The starting design is a nanobody (VHH) modelled against a bacterial dihydrofolate reductase.

Target sequence: MRDLVYHVAVSLDGFIAGRNGDASMFPDGDHAEAYLAQLKDYDTVIMGRRTYEYGYSFGLEPGQRAYPHMRHVVMSTSLRLPGDAVEVWNGDAADRVEALKRDTGTPIYLCGGGTLAGALHQNGLIDRMVLKICPLTLGEGVPLLAGAMDATRWRLSGQVTYASGVIEAHYLAA

Starting design: QVQLQESGGGLVQPGGSLRLSCAASGTGFNILEMGWYRQAPGKERELVASIRLWGGDKYAESVEGRFTISRDNVKNTLYLQMNSLKPEDTAMYYCRDSYEDSWGQGTQVTVSS

This is the structural model for those sequences.
């Protein structure tokens, strides 16, 4: 089965975005260049509606892939997009993602956000976390994993320290 | 595959302005990261400015405050507004799509006193 990889920037205090999903305060630097190269490891991206729509502030057009090399899936019951370049999946995210994991391909890029990631985590579907731990505190915002869940252990499998002050940590499900 | 074509270069006096354009066409156009690079004779190619999805604009220290990168995603065009030009800005200017690792052929900017 293909790994589902939650690959995301997170504040020291556990948020992937601030109020209203604003992620503009996360730092730039050499880790961003590394991230661009790492995107080539994924042939498929999944994300929630809010994550997709955040791209509009950077000029993403409705129906346009943010990651044009990838199969591009948005989980939403209400989002409608023009064209066929971006797939919108309605229904149980866990069932749909579990089926996707049975296909052949690269690891699946889970881009965010906290609600989708929380739901997939509750169903034991996230195999790896690649966390870009950023040197900032937000105080509030979108948590890394939203929703009720049991305490779960993860095993550190690697890390990279960037000149930007970002620590990229790789965790495997235990 | 994306194809990139620069335009808008030319000869300009010190203190003048130019606006470079980079038209993107073909398959694979994306908004992940695009940028302007320049290469003066006998020098290495250097980043001038870049614009990135999920990030802000980035500028070389030598051009910050004078140059502005922007893009029009409807027209699939990247721009570089160059103000207060100096002789040191003389170079061949290249557009790059960093994700596709694609380069345009370049447009010459010459700032002569």
């Amino acid at each position: 089965m293909r790994d589902l990889v939650y690959h995301v920037a997170v504040s020291l205090d556990g948020f992937i975005a601030g109020r209203n999903g604003d992620a503009s305060m996360f730092p730039d630097g050499d880790h961003a260049e590394a991230y661009l190269a790492q995107l080539k490891d994924y042939d498929t991206v999944i994300m929630g509606r809010r994550t997709y729509e955040y791209g509009y502030s950077f000029g993403l057009e409705p129906g346009q892939r943010a990651y044009p090399h990838m199969r591009h899936v948005v989980m939403s019951t209400s989002l409608r997009l023009p064209g066929d370049a971006v797939e919108v999946w309605n229904g149980d995210a866990a069932d749909r993602v579990e089926a996707l994991k049975r296909d052949t391909g690269t690891p699946i890029y889970l881009c965010g956000g906290g609600t989708l990631a929380g739901a997939l985590h509750q169903n034991g579907l996230i195999d790896r976390m690649v966390l870009k731990i950023c040197p900032l505190t937000l105080g509030e915002g979108v948590p890394l994993l939203a929703g009720a869940m049991d305490a779960t252990r993860w095993r550190l499998s690697g890390q990279v320290t960037y000149a930007s002050g970002v620590i990229e940590a790789h965790y495997l499900a235990a | 595959q994306v194809q990139l074509q620069e335009s808008g270069g030319g000869l300009v006096q010190p203190g003048g302005s130019l606006r470079l354009s980079c038209a993107a066409s073909g398959t694979g156009f994306n908004i992940l990261e695009m940028g302007w690079y320049r290469q003066a004779p006998g020098k290495e190619r250097e980043l001038v400015a870049s614009i990135r999805l999920w990030g802000g604009d980035k500028y070389a220290e030598s051009v910050e405050g004078r140059f502005t990168i922007s893009r029009d995603n409807v027209k699939n065009t990247l721009y570089l507004q160059m103000n207060s030009l100096k002789p040191e800005d003389t170079a061949m200017y290249y557009c790059r799509d960093s994700y596709e690792d694609s380069w345009g052929q370049g447009t010459q900017v010459t700032v002569s006193s």

Every structure and binding outcome here is computed, not measured. Residues are numbered sequentially along each chain, without an antibody scheme.

In the binder's CDR1, N30 rests on target P68, I31 on L60, L32 on L39 and Y67, and E33 on L36. In CDR2, R52 forms a salt bridge with target D28, while W54 packs against target Y54 and G55 and hydrogen-bonds to Y67. Framework N73 hydrogen-bonds to the backbone of target G59. In CDR3, Y99 lies against target L39, K40 and H69, and its backbone hydrogen-bonds to K40. Each round mutates the parent sequence, meaning the best design so far.

## Round 1: positions 33, 52 and 99

E33→I + R52→K + Y99→R ranks lower and is dropped. The variant cannot be placed reliably, so its contacts are unknown. Lysine may pair less well than arginine with target D28, or target L39 and H69 may need the tyrosine ring.

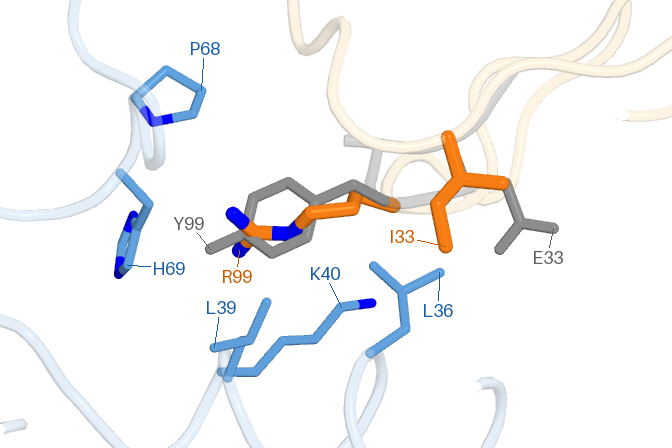
Y99→R and E33→I laid onto the parent pose near target L36, L39, K40 and H69, with old side chains gray, new ones orange and target residues blue. Here and below, any dashes link polar atoms that lie close in one sampled model; the discussion ignores those that don't recur across predictions.

## Round 2: positions 52 and 53

R52→N + L53→T comes out behind in the prediction. No dependable pose emerges, but neutral asparagine cannot keep the salt bridge to target D28, a plausible cost. Binder L53 only grazed target G55, F58 and A66, though its replacement may also matter.

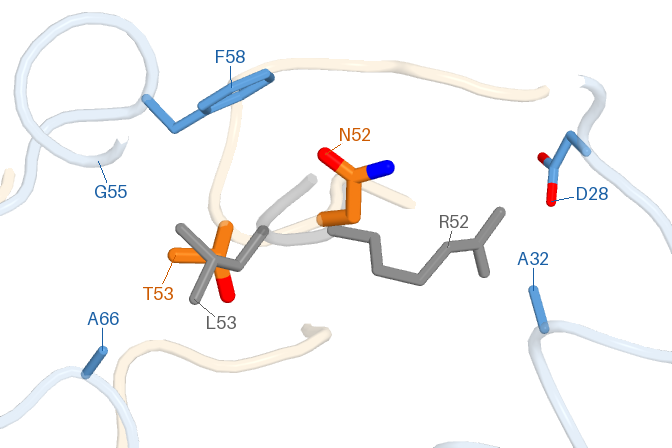
R52→N and L53→T laid onto the parent pose near target D28, G55, F58 and A66.

## Round 3: position 54

W54→Y is a poorer predicted binder, and its placement is uncertain. Tyrosine is still aromatic, but its smaller ring probably cannot both cover target Y54 and G55 and hydrogen-bond to Y67 as tryptophan does.

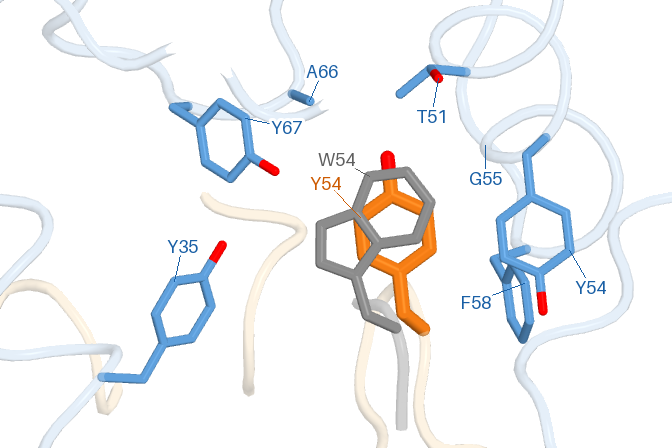
W54→Y among target Y35, T51, Y54, G55 and Y67.

## Round 4: position 98

S98→A ranks about level with the parent sequence, which stays. Either side chain only brushes target L36, so the serine hydroxyl seems to contribute little in this design.

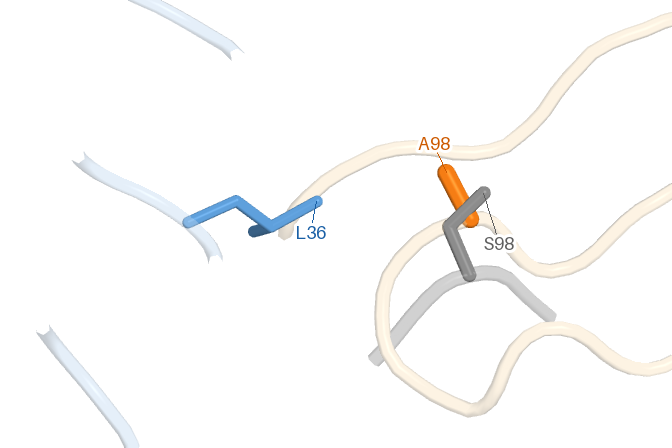
S98→A beside target L36.

## Round 5: position 99

Y99→W is predicted to bind more weakly and is set aside. The larger ring may fit poorly where tyrosine meets target L39, K40 and H69, but there is no trustworthy pose to confirm this.

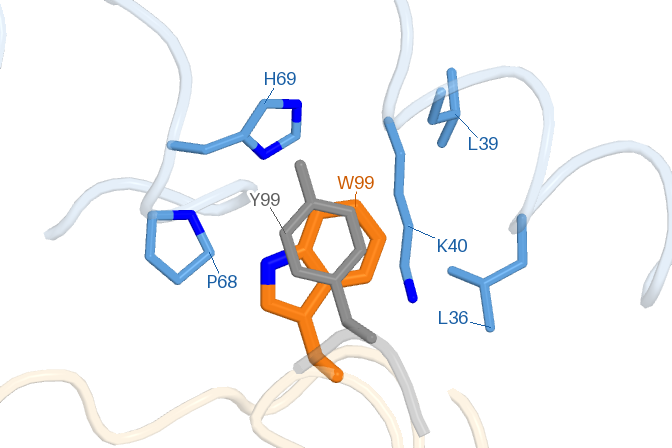
Y99→W near target L39, K40, P68 and H69.

## Round 6: position 33

E33→Y ranks higher and becomes the parent sequence. Tyrosine keeps the packing against target L36 and also leans on and hydrogen-bonds to D28. It removes a negative charge near the target's acidic D28 and E33 too, which probably helps. Elsewhere, binder R96 gains a salt bridge with target E33, R52 a hydrogen bond to the backbone of target F26, and W54 contact with target T51.

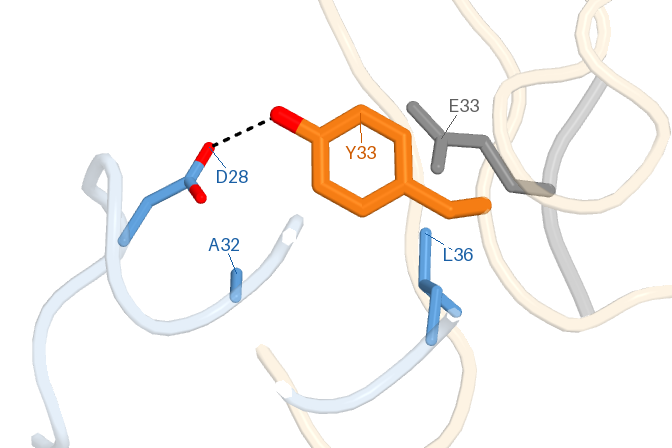
E33→Y beside target D28, A32 and L36.

## Round 7: positions 29 and 58

F29→L + K58→Q comes out ahead in the prediction, and both mutations carry forward. Binder Q58 settles against target D28, which lysine hardly reached, while L29 gives up a marginal contact with target P68. Binder I31 gains target F58 and A66, and W54 gains Y35 but leaves G55. The binder's N30 packing and N73 hydrogen bond are lost. With so much rearranged, neither mutation can take the credit alone.

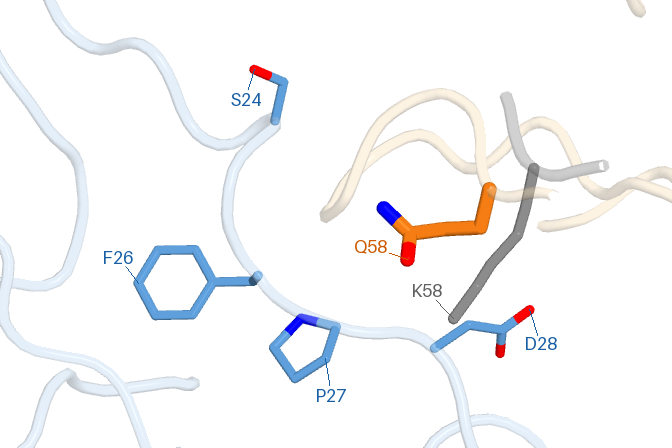
K58→Q beside target S24, F26, P27 and D28.

## Round 8: position 58

With Q58→L, the design ranks far lower. It has no reliable pose. Leucine is close to glutamine in size but cannot hydrogen-bond, which suggests that the spot beside target D28 needs a polar side chain.

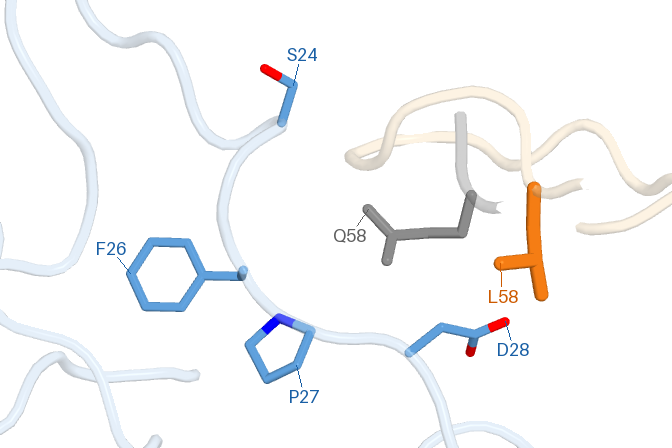
Q58→L beside target S24, F26, P27 and D28.

## Round 9: positions 32 and 98

L32→V + S98→T is a much poorer predicted binder. Valine still meets target Y67, and threonine presses on target E33 and L36, which serine only skimmed. Binder Q58 gains hydrogen bonds to the target backbone, while I31, Y33 and W54 lose target F58, A32 and Y35 respectively. The β-branched residues may disturb nearby packing, but the contacts do not clearly explain so large a drop.

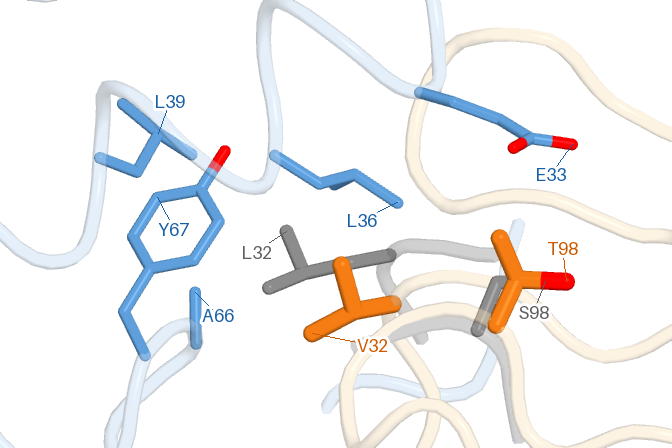
L32→V and S98→T near target E33, L36, L39 and Y67.

## Round 10: position 54

W54→Y, now on the current parent sequence, falls far behind in the prediction. Tryptophan here packs among target Y35, T51, Y54 and C111 and hydrogen-bonds to Y67. The tyrosine variant again cannot be placed with confidence, consistent with a pocket that suits the full indole ring.

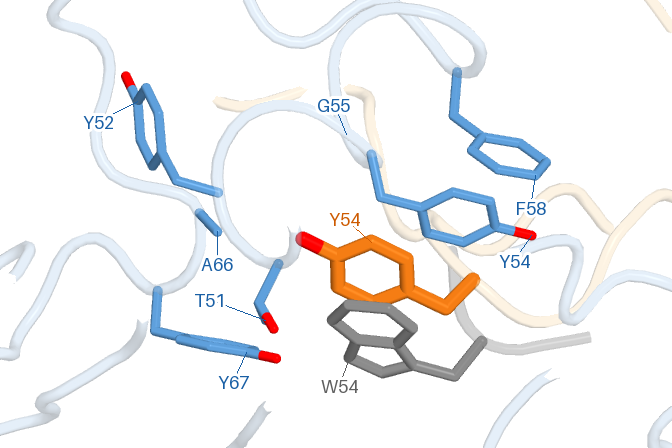
W54→Y among target T51, Y52, Y54, G55 and Y67.

## Round 11: positions 31 and 99

I31→M + Y99→Q is predicted to bind much more weakly. Methionine loses isoleucine's hold on target F58, G59, L60 and A66. Glutamine makes hydrogen bonds with target K40 and A66 but lacks the ring's packing against L39, P68 and H69. The binder shifts, and its Y33 leaves target D28. The polar contacts apparently cannot make up for the lost packing.

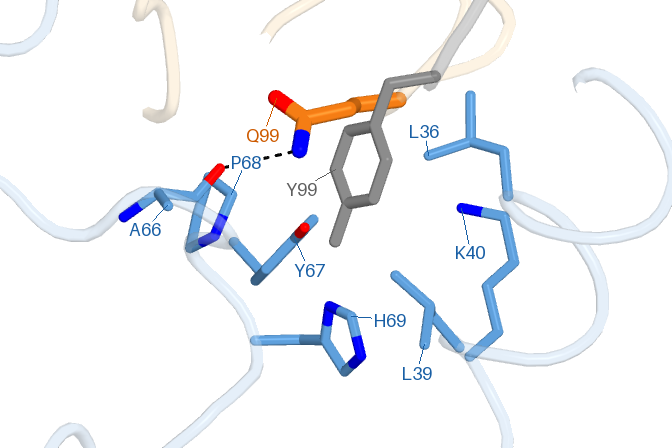
Y99→Q near target L39, K40, A66, P68 and H69.

## Round 12: positions 30, 33 and 55

N30→S + Y33→R + G55→F is a better predicted binder and becomes the parent sequence. Where tyrosine offered target D28 a hydrogen bond, arginine forms salt bridges with D28 and E33 while still packing against L36. Binder F55 covers target A23 and F26, which glycine scarcely touched. Position 30 has no lasting contact before or after.

Binder Y37 gains a hydrogen bond to target E33, and R52 one to the backbone of target P27, although I31 and W54 lose some packing. Charge pairing and the added ring are both plausible causes, and this round does not separate them.

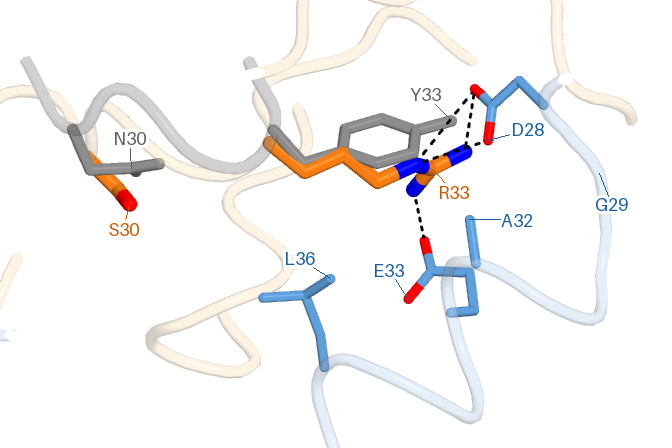
Y33→R and N30→S with target D28, A32, E33 and L36.

## Round 13: position 99

Y99→W leaves the ranking essentially unchanged, so tyrosine stays. Tryptophan adds packing against target L39, K40 and Y67 but gives up the hydrogen bonds to H69, and some packing is lost elsewhere. These changes may cancel. The same mutation ranked lower in round 5, so its effect appears to depend on the surrounding interface.

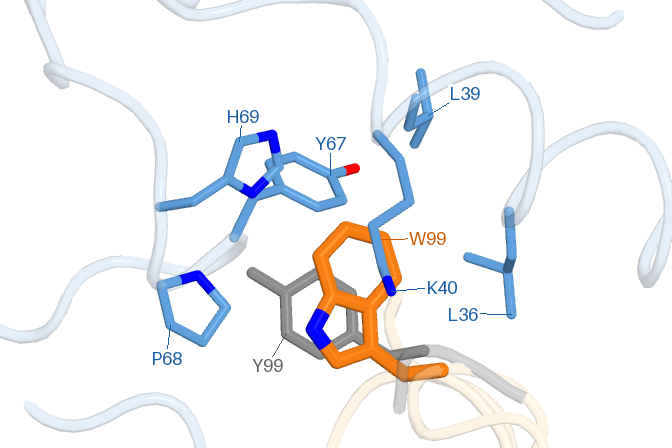
Y99→W among target L36, L39, K40, Y67, P68 and H69.

## Round 14: positions 50, 96 and 99

S50→G + R96→W + Y99→H ranks far below the parent sequence. Binder S50's hydrogen bond to target D28 and R96's salt bridge to target E33 both disappear, and histidine retains only target P68. The pose moves, and binder R33 loses its bridge to D28. Weaker pairing with the acidic residues is a likely cause, though the smaller ring at 99 may share the blame.

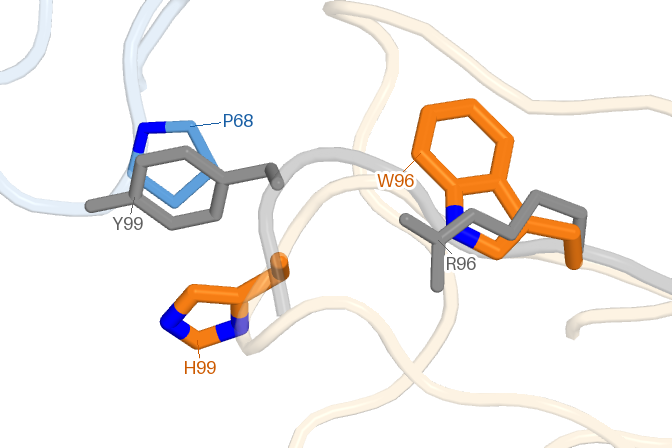
Y99→H and R96→W with target P68, the old binder laid onto the new pose.

## Round 15: positions 33, 56 and 99

R33→V + G56→F + Y99→W comes out far behind in the prediction. Valine still touches target L36 but cannot bridge D28 and E33. Binder F56 reaches target S24, and W99 lies against target L39, K40 and H69, yet the binder moves and its Y37 and S50 lose their hydrogen bonds to the acidic pair. Since Y99→W alone was neutral on this parent, suspicion falls on the lost arginine or the bulk at 56.

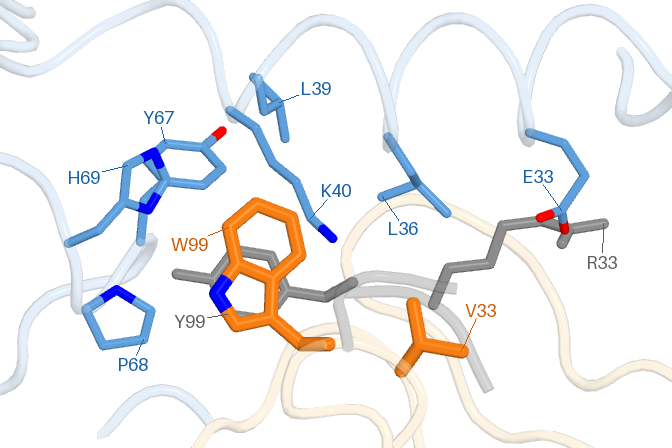
Y99→W and R33→V near target E33, L36, L39, K40 and H69.

## Round 16: positions 50, 52 and 55

For S50→L + R52→N + F55→R, predicted binding is much weaker. Leucine cannot hydrogen-bond to target D28, and asparagine loses R52's links to D28 and the backbone of F26 and P27. Binder R55 takes over those links but drops phenylalanine's contact with target A23. Supplying the same charge from another position seems insufficient to replace the original arrangement.

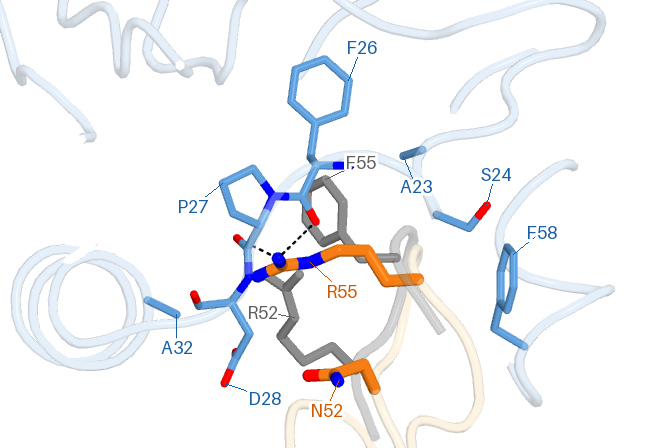
F55→R and R52→N near target A23, F26, P27, D28 and F58.

## Round 17: positions 58 and 99

Q58→K + Y99→W roughly ties with the parent sequence in the prediction and is not kept. Lysine stays against target D28 and hydrogen-bonds to the backbone of S24, but lacks glutamine's bonds to the F26 and D28 backbone. Tryptophan again trades hydrogen bonds to target H69 for broader packing. Read alongside round 13, this suggests that position 58 accepts either polar residue.

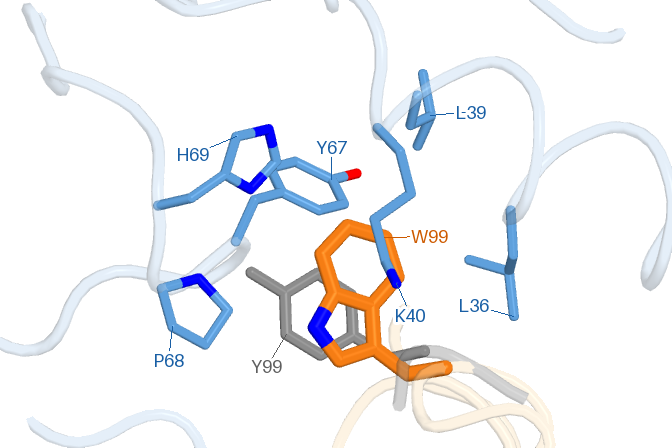
Y99→W beside target L36, L39, K40, P68 and H69.

## The resulting design

The best design is the one from round 12, which ranks far higher than the start and has a confidently predicted interface. It carries F29→L + N30→S + E33→R + G55→F + K58→Q.

Final sequence: QVQLQESGGGLVQPGGSLRLSCAASGTGLSILRMGWYRQAPGKERELVASIRLWFGDQYAESVEGRFTISRDNVKNTLYLQMNSLKPEDTAMYYCRDSYEDSWGQGTQVTVSS

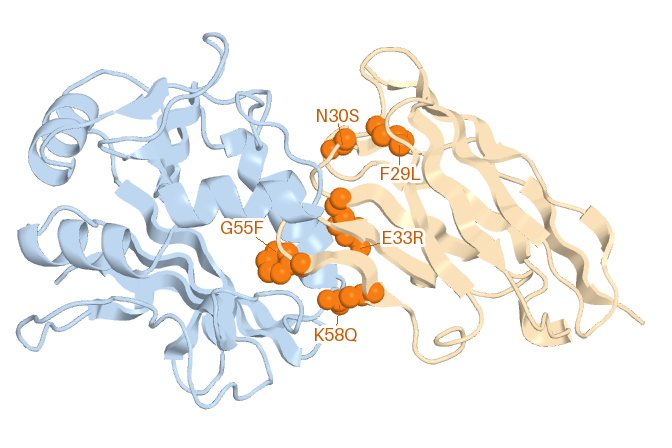
The final complex, with the target pale blue, the binder pale orange and side chains that differ from the start as orange spheres.

## What this target wants

The predictions favor positive charge and hydrogen-bond donors around target D28 and E33. The binder supplies arginines at 33, 52 and 96, supported by Y37 and S50. Beside the target's S24–D28 loop, binder position 58 does best with a long polar side chain, glutamine or lysine.

They also favor rings and hydrophobic packing around that polar center. Binder 54 prefers tryptophan against target T51, Y54 and Y67. Binder 99 suits tyrosine near target P68 and H69, with tryptophan tolerated only in the later interface. F55 on target A23 and F26, I31 on L60 and L32 on Y67 complete the fit, although none was tested alone.

The predictions argue against glutamate at binder 33, tyrosine at 54 and leucine at 58. Combinations that put glutamine, histidine or arginine at 99 are also best avoided, as are those that remove the arginines facing the target's acidic pair.